The target is a DUF1318 domain-containing protein from Robiginitomaculum sp.

Target sequence: MMKLATKFTSAVLALSLSVGGFALSASYASVAMAQTTSSKAIVDQAKTDNLVGERIDGYLALVNANAPAHVQAAVNEINIRRKSVYTKLARSGGTEVAVIARLSGEKLIAKAAPSTKIMGDDGVWRTR

Starting binder sequence: DDDDDDFDIDDLRDLLDVYQDIYDDLRRKLRSRGAGSDEAAAIIALLKALKPVIKAMKKILRSS

This is the structural model for those sequences.
Amino acid sequence: MMKLATKFTSAVLALSLSVGGFALSASYASVAMAQTTSSKAIVDQAKTDNLVGERIDGYLALVNANAPAHVQAAVNEINIRRKSVYTKLARSGGTEVAVIARLSGEKLIAKAAPSTKIMGDDGVWRTR
Amino acid sequence: DDDDDDFDIDDLRDLLDVYQDIYDDLRRKLRSRGAGSDEAAAIIALLKALKPVIKAMKKILRSS
Repeated sequence: MMKLATKFTSAVLALSLSVGGFALSASYASVAMAQTTSSKAIVDQAKTDNLVGERIDGYLALVNANAPAHVQAAVNEINIRRKSVYTKLARSGGTEVAVIARLSGEKLIAKAAPSTKIMGDDGVWRTR
Repeated sequence: DDDDDDFDIDDLRDLLDVYQDIYDDLRRKLRSRGAGSDEAAAIIALLKALKPVIKAMKKILRSS
């Protein structure tokens, strides 16, 4: 019952259940978000909350260690998926995974919403 | 290897946008200056690798 998806309720409340009343759905929204919310959606919200950022090397990272466990799990899942795609492209293209990952990271940073945390080559978080 | 259906639709749309932009940038680099013969070969290999992935993503998104 923590700092659940109350900030999410205005945007994603209508997920798996027909939620007519927002006050009724506070606990349902938490369960529904845990059950139906994709790792992509969790990360996108976490970027808005400055909990997660994009590194230029192509991978997500936690901006600070206090991120909730489900955010960390979503980051890990997406990074695994990213690495799988980068590896397939590198193999097919005759190049290194890091090359593909860097190309992808540059675009992910360029497409990030304003205020998203990003990390360049110097290892320092900045706001985009 | 099964790589096409591992993503949800919103994630797939964002990835397609990224890889389409990479593809377009590599084509532009190859076209406008070529970057030289050695780099051109590397660019062509990457374009060949990207094209079927982009095509598969577009097909999935169009049929969803």

All structures and changes in binding here are computed predictions, not measurements.

Problem: A round changes the binder's aspartate 11 to glutamate and isoleucine 22 to leucine in its first helix, and alanine 45 to glutamine in its second. The old residues touch the target's Lys40 and Arg81, Leu103 and Lys107, and Gly93, respectively. Could this cost the binder some grip?

Solution: No, the predicted grip tightens, and all three replacements stay. The binder shifts, its Glu11 pairing with the target's Arg82 and its Gln45 hydrogen-bonding to the target's Gly93 backbone, while its Leu22 makes only light contact. Longer polar side chains may help, but none is tested alone.

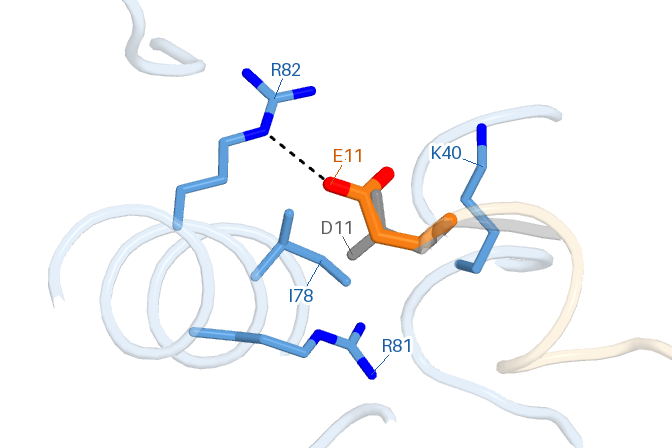
Aspartate 11 (gray, laid onto the new pose) to glutamate (orange), with target Lys40, Ile78, Arg81 and Arg82 (blue). In every panel, a dashed line is a polar contact in that particular model; some don't hold up in repeat predictions, and the text doesn't count them.

Problem: Binder aspartate 14, salt-bridged to target Lys40, becomes proline, and leucine 61, without steady contact, becomes isoleucine. Does this weaken or strengthen the grip?

Solution: It greatly weakens the predicted grip, and no reliable pose emerges. Proline removes the charge and probably disrupts the first helix.

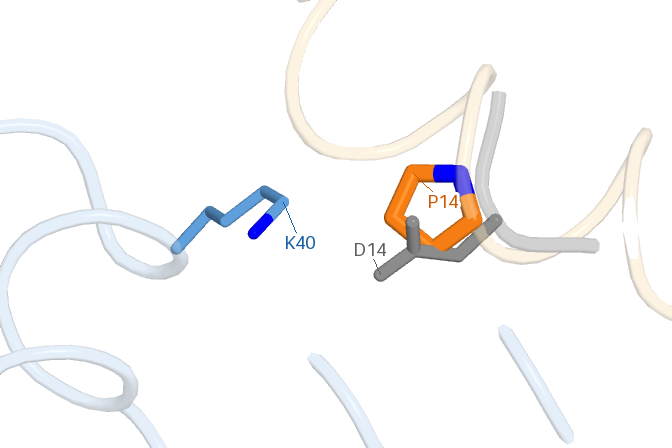
Aspartate 14 to proline, near target Lys40.

Problem: Would you expect phenylalanine 7 to lysine, aspartate 8 to glutamine and glutamine 45 to tyrosine to help engagement? The first two, in the binder's opening loop, graze target Lys40 and pair with target Arg81; the third bonds to target Gly93.

Solution: No, predicted engagement suffers badly, leaving the pose uncertain. Trading negative charge for positive beside basic target residues may be responsible.

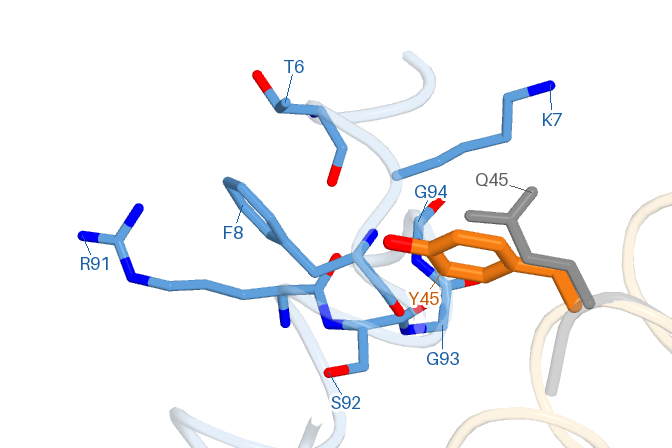
Glutamine 45 to tyrosine, laid onto the earlier pose, near target Arg91, Ser92, Gly93 and Gly94.

Problem: What affinity change is expected for aspartate 10 to glutamate, aspartate 14 to glutamine and valine 18 to tryptophan? Both binder aspartates touch target Lys40, and the valine nestles against target Ser104, Lys107, Leu108 and Lys111.

Solution: A large predicted decrease, with no trustworthy pose. Tryptophan may overfill the valine's space, and glutamine cannot form a salt bridge.

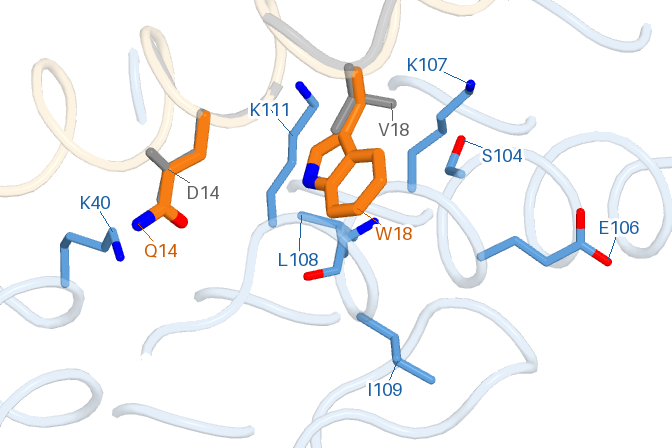
Valine 18 to tryptophan and aspartate 14 to glutamine, laid onto the earlier pose, near target Lys40, Ser104, Lys107 and Leu108.

Problem: What do aspartate 8 to methionine and glutamine 45 to glutamate do to the complex? The old binder residues bond to target Arg81 and Gly93, respectively.

Solution: They weaken it sharply in the prediction. The binder moves, its Met8 only brushes target Arg81, and its Glu45 loses steady contact. Losing both polar links probably matters.

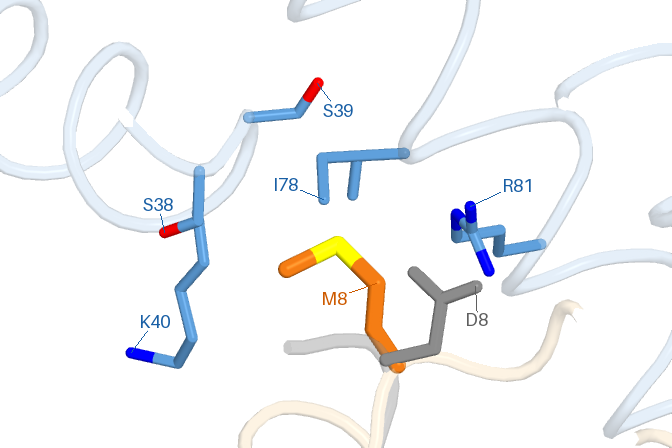
Aspartate 8 to methionine, the old binder laid onto the new pose, near target Ser38, Lys40 and Arg81.

Problem: Is glutamate 11 to tryptophan, with isoleucine 60 to glutamine, an upgrade? The binder's glutamate touches target Ile78 and pairs with Arg82; its isoleucine has no steady partner.

Solution: Yes, a predicted upgrade, and both carry forward. Binder Trp11 lies against target Lys40, Ile78 and Arg81, whose carbon chains may suit a broad ring. Binder Gln60 stays clear of the target, and Gln45 loses its hydrogen bond.

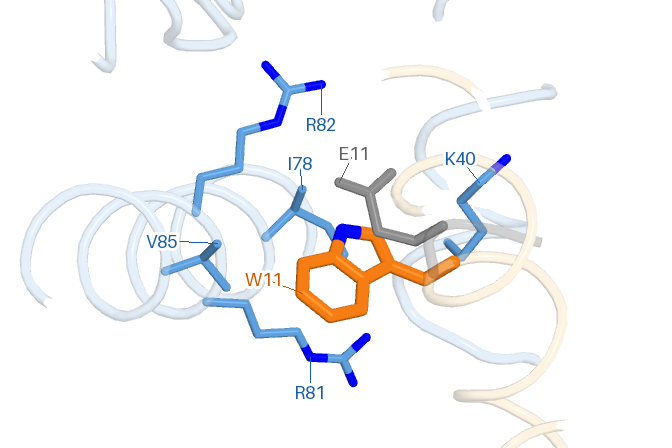
Glutamate 11 to tryptophan, near target Lys40, Ile78, Arg81 and Arg82.

Problem: Could tryptophan 11 to glutamate and tyrosine 19 to phenylalanine loosen the grip? The tryptophan covers target Lys40, Ile78 and Arg81; the first-helix tyrosine rests on target Val85 and Leu89 and hydrogen-bonds to Ser104.

Solution: Yes, the predicted grip loosens. Binder Glu11 regains target Arg82 but covers less, while binder Phe19 adds target Tyr86 and loses the hydrogen bond. Either loss could contribute.

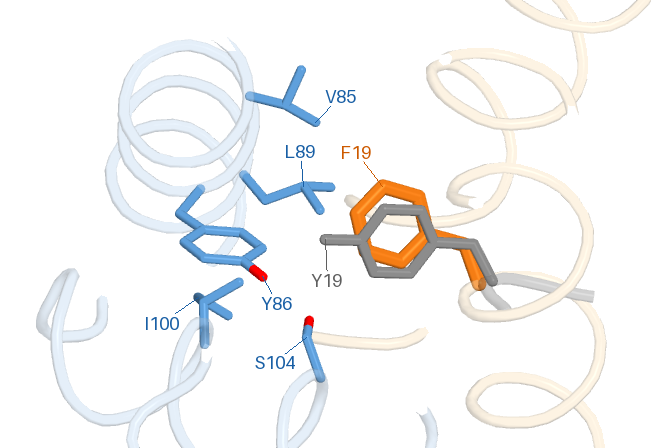
Tyrosine 19 to phenylalanine, near target Val85, Tyr86, Leu89 and Ser104.

Problem: Do aspartate 8 to alanine and tyrosine 19 to asparagine weaken or strengthen the grip? The binder's aspartate pairs with target Arg81, and its tyrosine contacts target Val85, Leu89 and Ser104.

Solution: They weaken the predicted grip severely, and no dependable pose remains. Alanine lacks charge, and small, polar asparagine probably covers the greasy patch poorly.

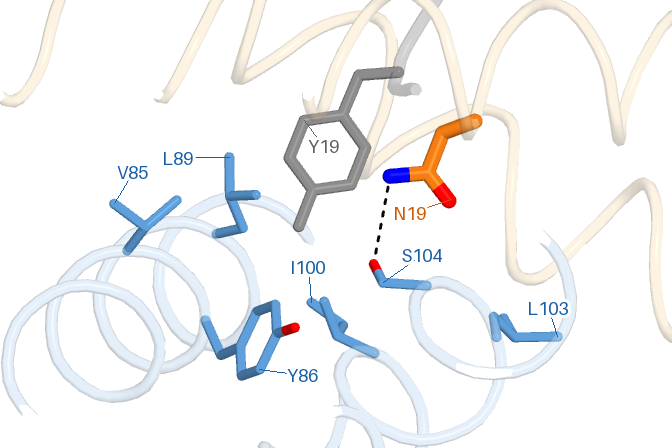
Tyrosine 19 to asparagine, near target Val85, Leu89 and Ser104.

Problem: Would you expect phenylalanine 7 to leucine and tyrosine 19 to phenylalanine to help? Binder Phe7 now touches target Ser38 and Arg81, while the tyrosine lies on target Val85, Leu89 and Ser104.

Solution: No, predicted engagement is about the same, so neither is kept. Binder Leu7 only skims target Ser38, but Phe19 covers the target's Val85, Tyr86 and Leu89, and binder Leu15 and Leu46 gain packing. The hydroxyl appears dispensable here.

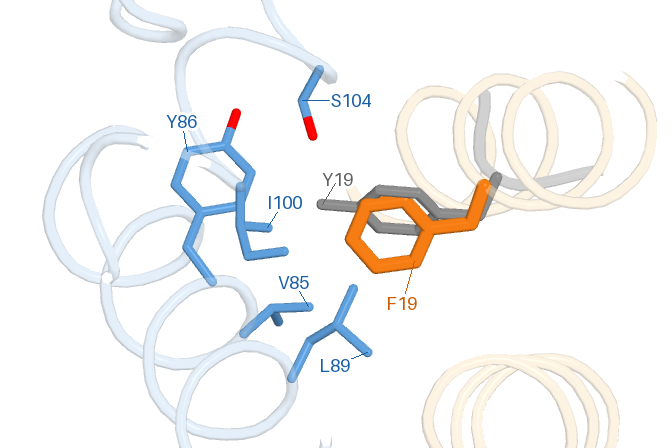
Tyrosine 19 to phenylalanine, near target Val85, Tyr86, Leu89 and Ser104.

Problem: What affinity change is expected for aspartate 8 to tyrosine and tryptophan 11 to aspartate? Both old binder residues contact target Arg81, the tryptophan also touching Lys40 and Ile78.

Solution: A predicted decrease. Binder Tyr8 leans on target Arg81 without a charge to pair, and binder Asp11 seems too short to make much contact.

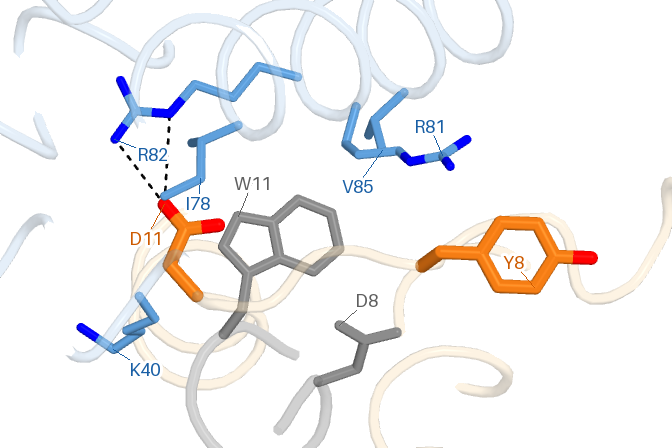
Tryptophan 11 to aspartate and aspartate 8 to tyrosine, near target Lys40, Ile78 and Arg81.

Problem: What do leucine 46 to lysine, alanine 49 to leucine and valine 53 to leucine do to the complex? These second-helix binder residues respectively graze target Ile100 and Leu103, touch Ser92, and touch Leu89.

Solution: They weaken the modelled complex. Binder Lys46 pairs with target Glu106 and binder Leu53 reaches target Ile100, but the pose shifts and binder Asp14 loses its bridge to target Lys40. Added bulk may displace the first helix.

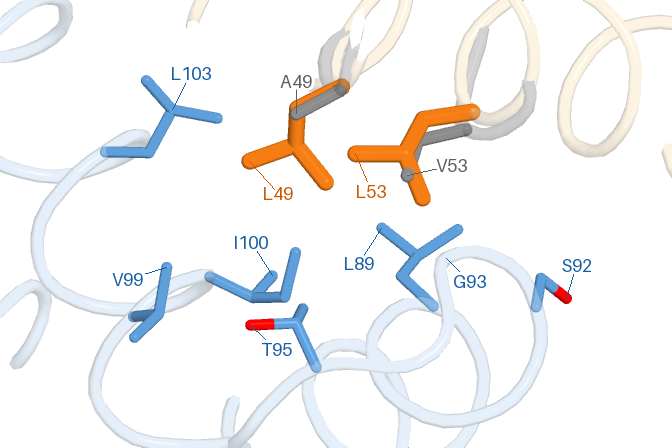
Valine 53 and alanine 49 to leucine, the old binder laid onto the new pose, near target Leu89, Ser92 and Ile100.

Problem: Is changing aspartate 21 and aspartate 25 to glycine an upgrade? From the binder's first helix, they pair with target Lys111 and Lys107, respectively.

Solution: No, a large predicted downgrade. Neither glycine holds contact, and binder Asp17 also loses its bridge to target Lys111. Lost charge and a floppier helix are both plausible causes.

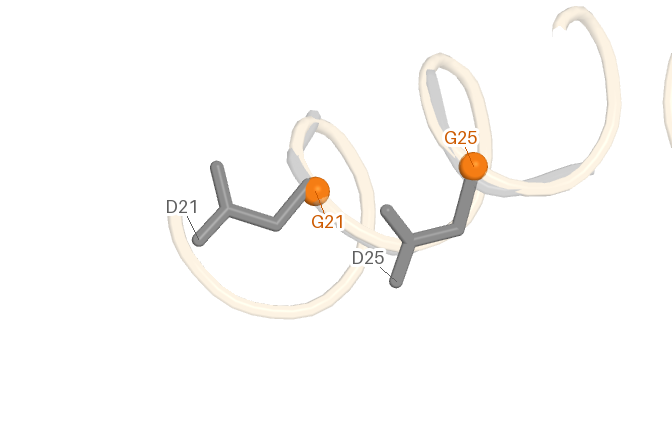
Aspartates 21 and 25 to glycine, the old binder laid onto the new pose, with no target residue close enough to draw.

Problem: Could tryptophan 11 to glutamate and leucine 22 to valine cost some grip? The binder's tryptophan covers target Lys40, Ile78 and Arg81, and its leucine meets target Leu103.

Solution: Yes, the predicted grip loosens greatly. Binder Glu11 touches target Ile78 and Arg81 without a salt bridge, while binder Val22 touches target Leu103 and Lys107. Valine favors helices less than leucine does, but the contacts hardly explain so large a drop.

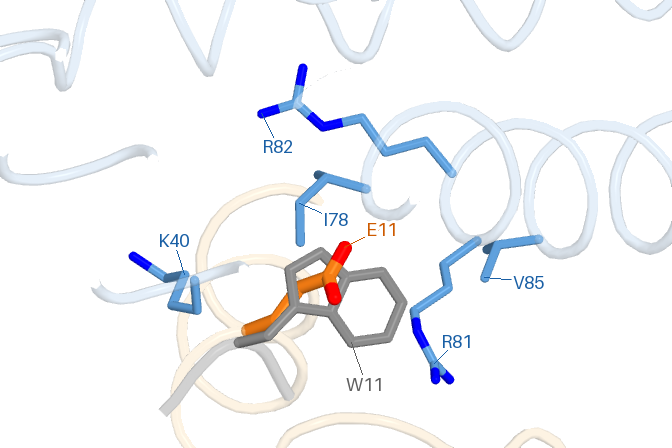
Tryptophan 11 to glutamate, near target Lys40, Ile78 and Arg81.

Problem: Do aspartate 2 to phenylalanine and tryptophan 11 to glutamate weaken or strengthen the grip? The binder's loop aspartate has no steady contact; its tryptophan lies on target Lys40, Ile78 and Arg81.

Solution: They strengthen the predicted grip, and both join the best design so far. Binder Phe2 and Phe7 settle on target Val85, while binder Glu11 bridges to target Lys40 and Arg82. The glutamate also appears in losing variants, so its value seems to depend on accompanying replacements.

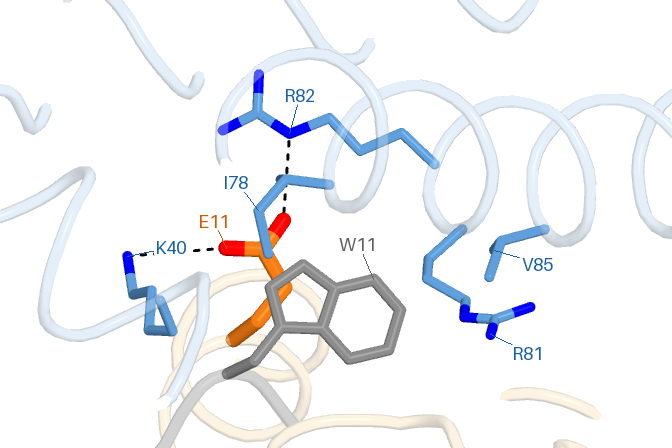
Tryptophan 11 to glutamate, near target Lys40, Ile78 and Arg82.

Problem: Would you expect aspartate 8 to glutamate to help? This binder residue now hydrogen-bonds to target Ser38 and touches Lys40.

Solution: Yes, it is predicted to help, and it stays. Binder Glu8 keeps those contacts, bonds to the backbone of target Ser39 and Lys40, and pairs with Arg81, which also becomes binder Glu11's salt-bridge partner. This lone replacement earns the credit, probably by giving the same charge more reach.

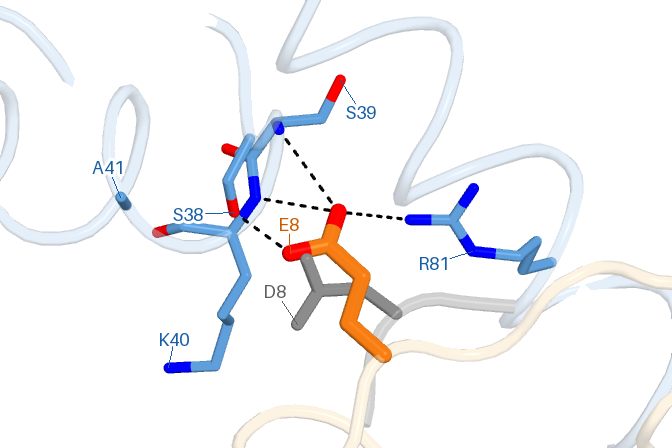
Aspartate 8 to glutamate, near target Ser38, Ser39, Lys40 and Arg81.

Problem: What affinity change is expected for aspartate 4 to phenylalanine and aspartate 14 to glutamate? Binder Asp4, in the loop, lacks steady contact, while Asp14 pairs with target Lys40.

Solution: A predicted increase, and both are kept. Binder Glu14 bridges to target Lys40, Lys47 and Arg82 and touches Leu108, apparently outweighing repulsion from target Asp44 and Glu54. Binder Phe4 only brushes target Val85, though its share is not tested separately.

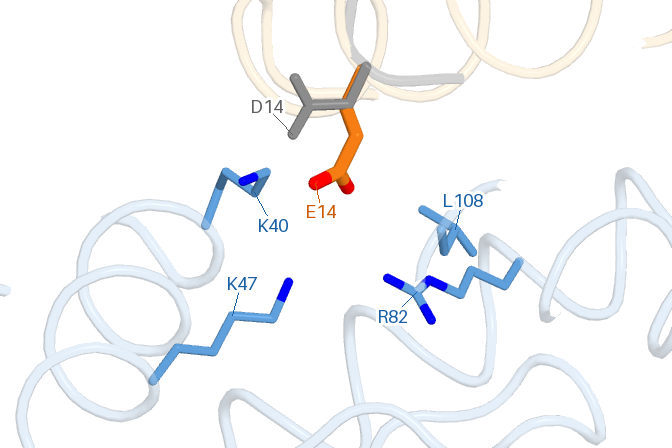
Aspartate 14 to glutamate, near target Lys40, Lys47, Arg82 and Leu108.

This design is the best overall, predicted to bind far better than the start: DFDFDDFEIDELRELLDVYQDLYDDLRRKLRSRGAGSDEAAAIIQLLKALKPVIKAMKKQLRSS

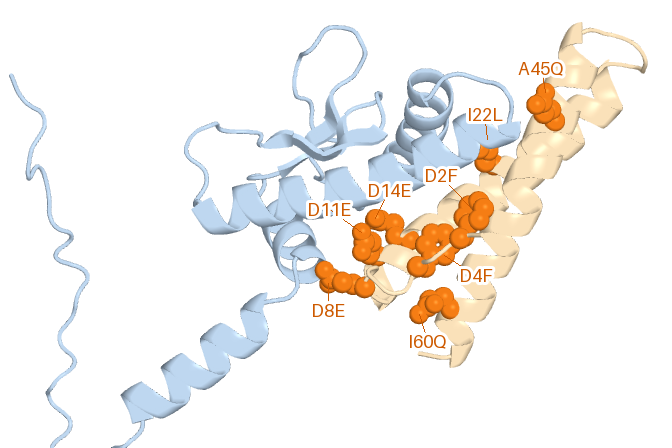
The final complex, target pale blue and binder pale orange, with side chains that differ from the start as orange spheres.

The predictions favor acidic binder residues facing the target's basic patches. Glutamates at 8, 11 and 14 reach the target's Lys40, Lys47, Arg81 and Arg82, although tryptophan can also serve at 11. Aspartates at 17, 21 and 25 meet the target's Lys107 and Lys111.

Between these patches, the models favor nonpolar packing: an aromatic ring at binder position 19 over target Val85 and Leu89, a compact valine at 18, leucine at 22, and loop phenylalanines at 2 and 7. The binder's second helix rests on the target's Leu89, Ser92 and Ile100 through Leu46, Ala49, Leu50 and Val53.

Judging from combined replacements, the predictions argue against removing the charge at binder positions 8, 14, 21 or 25, putting proline or glycine in the first helix, placing a small polar residue at 19, or adding bulk at 18, 49 and 53.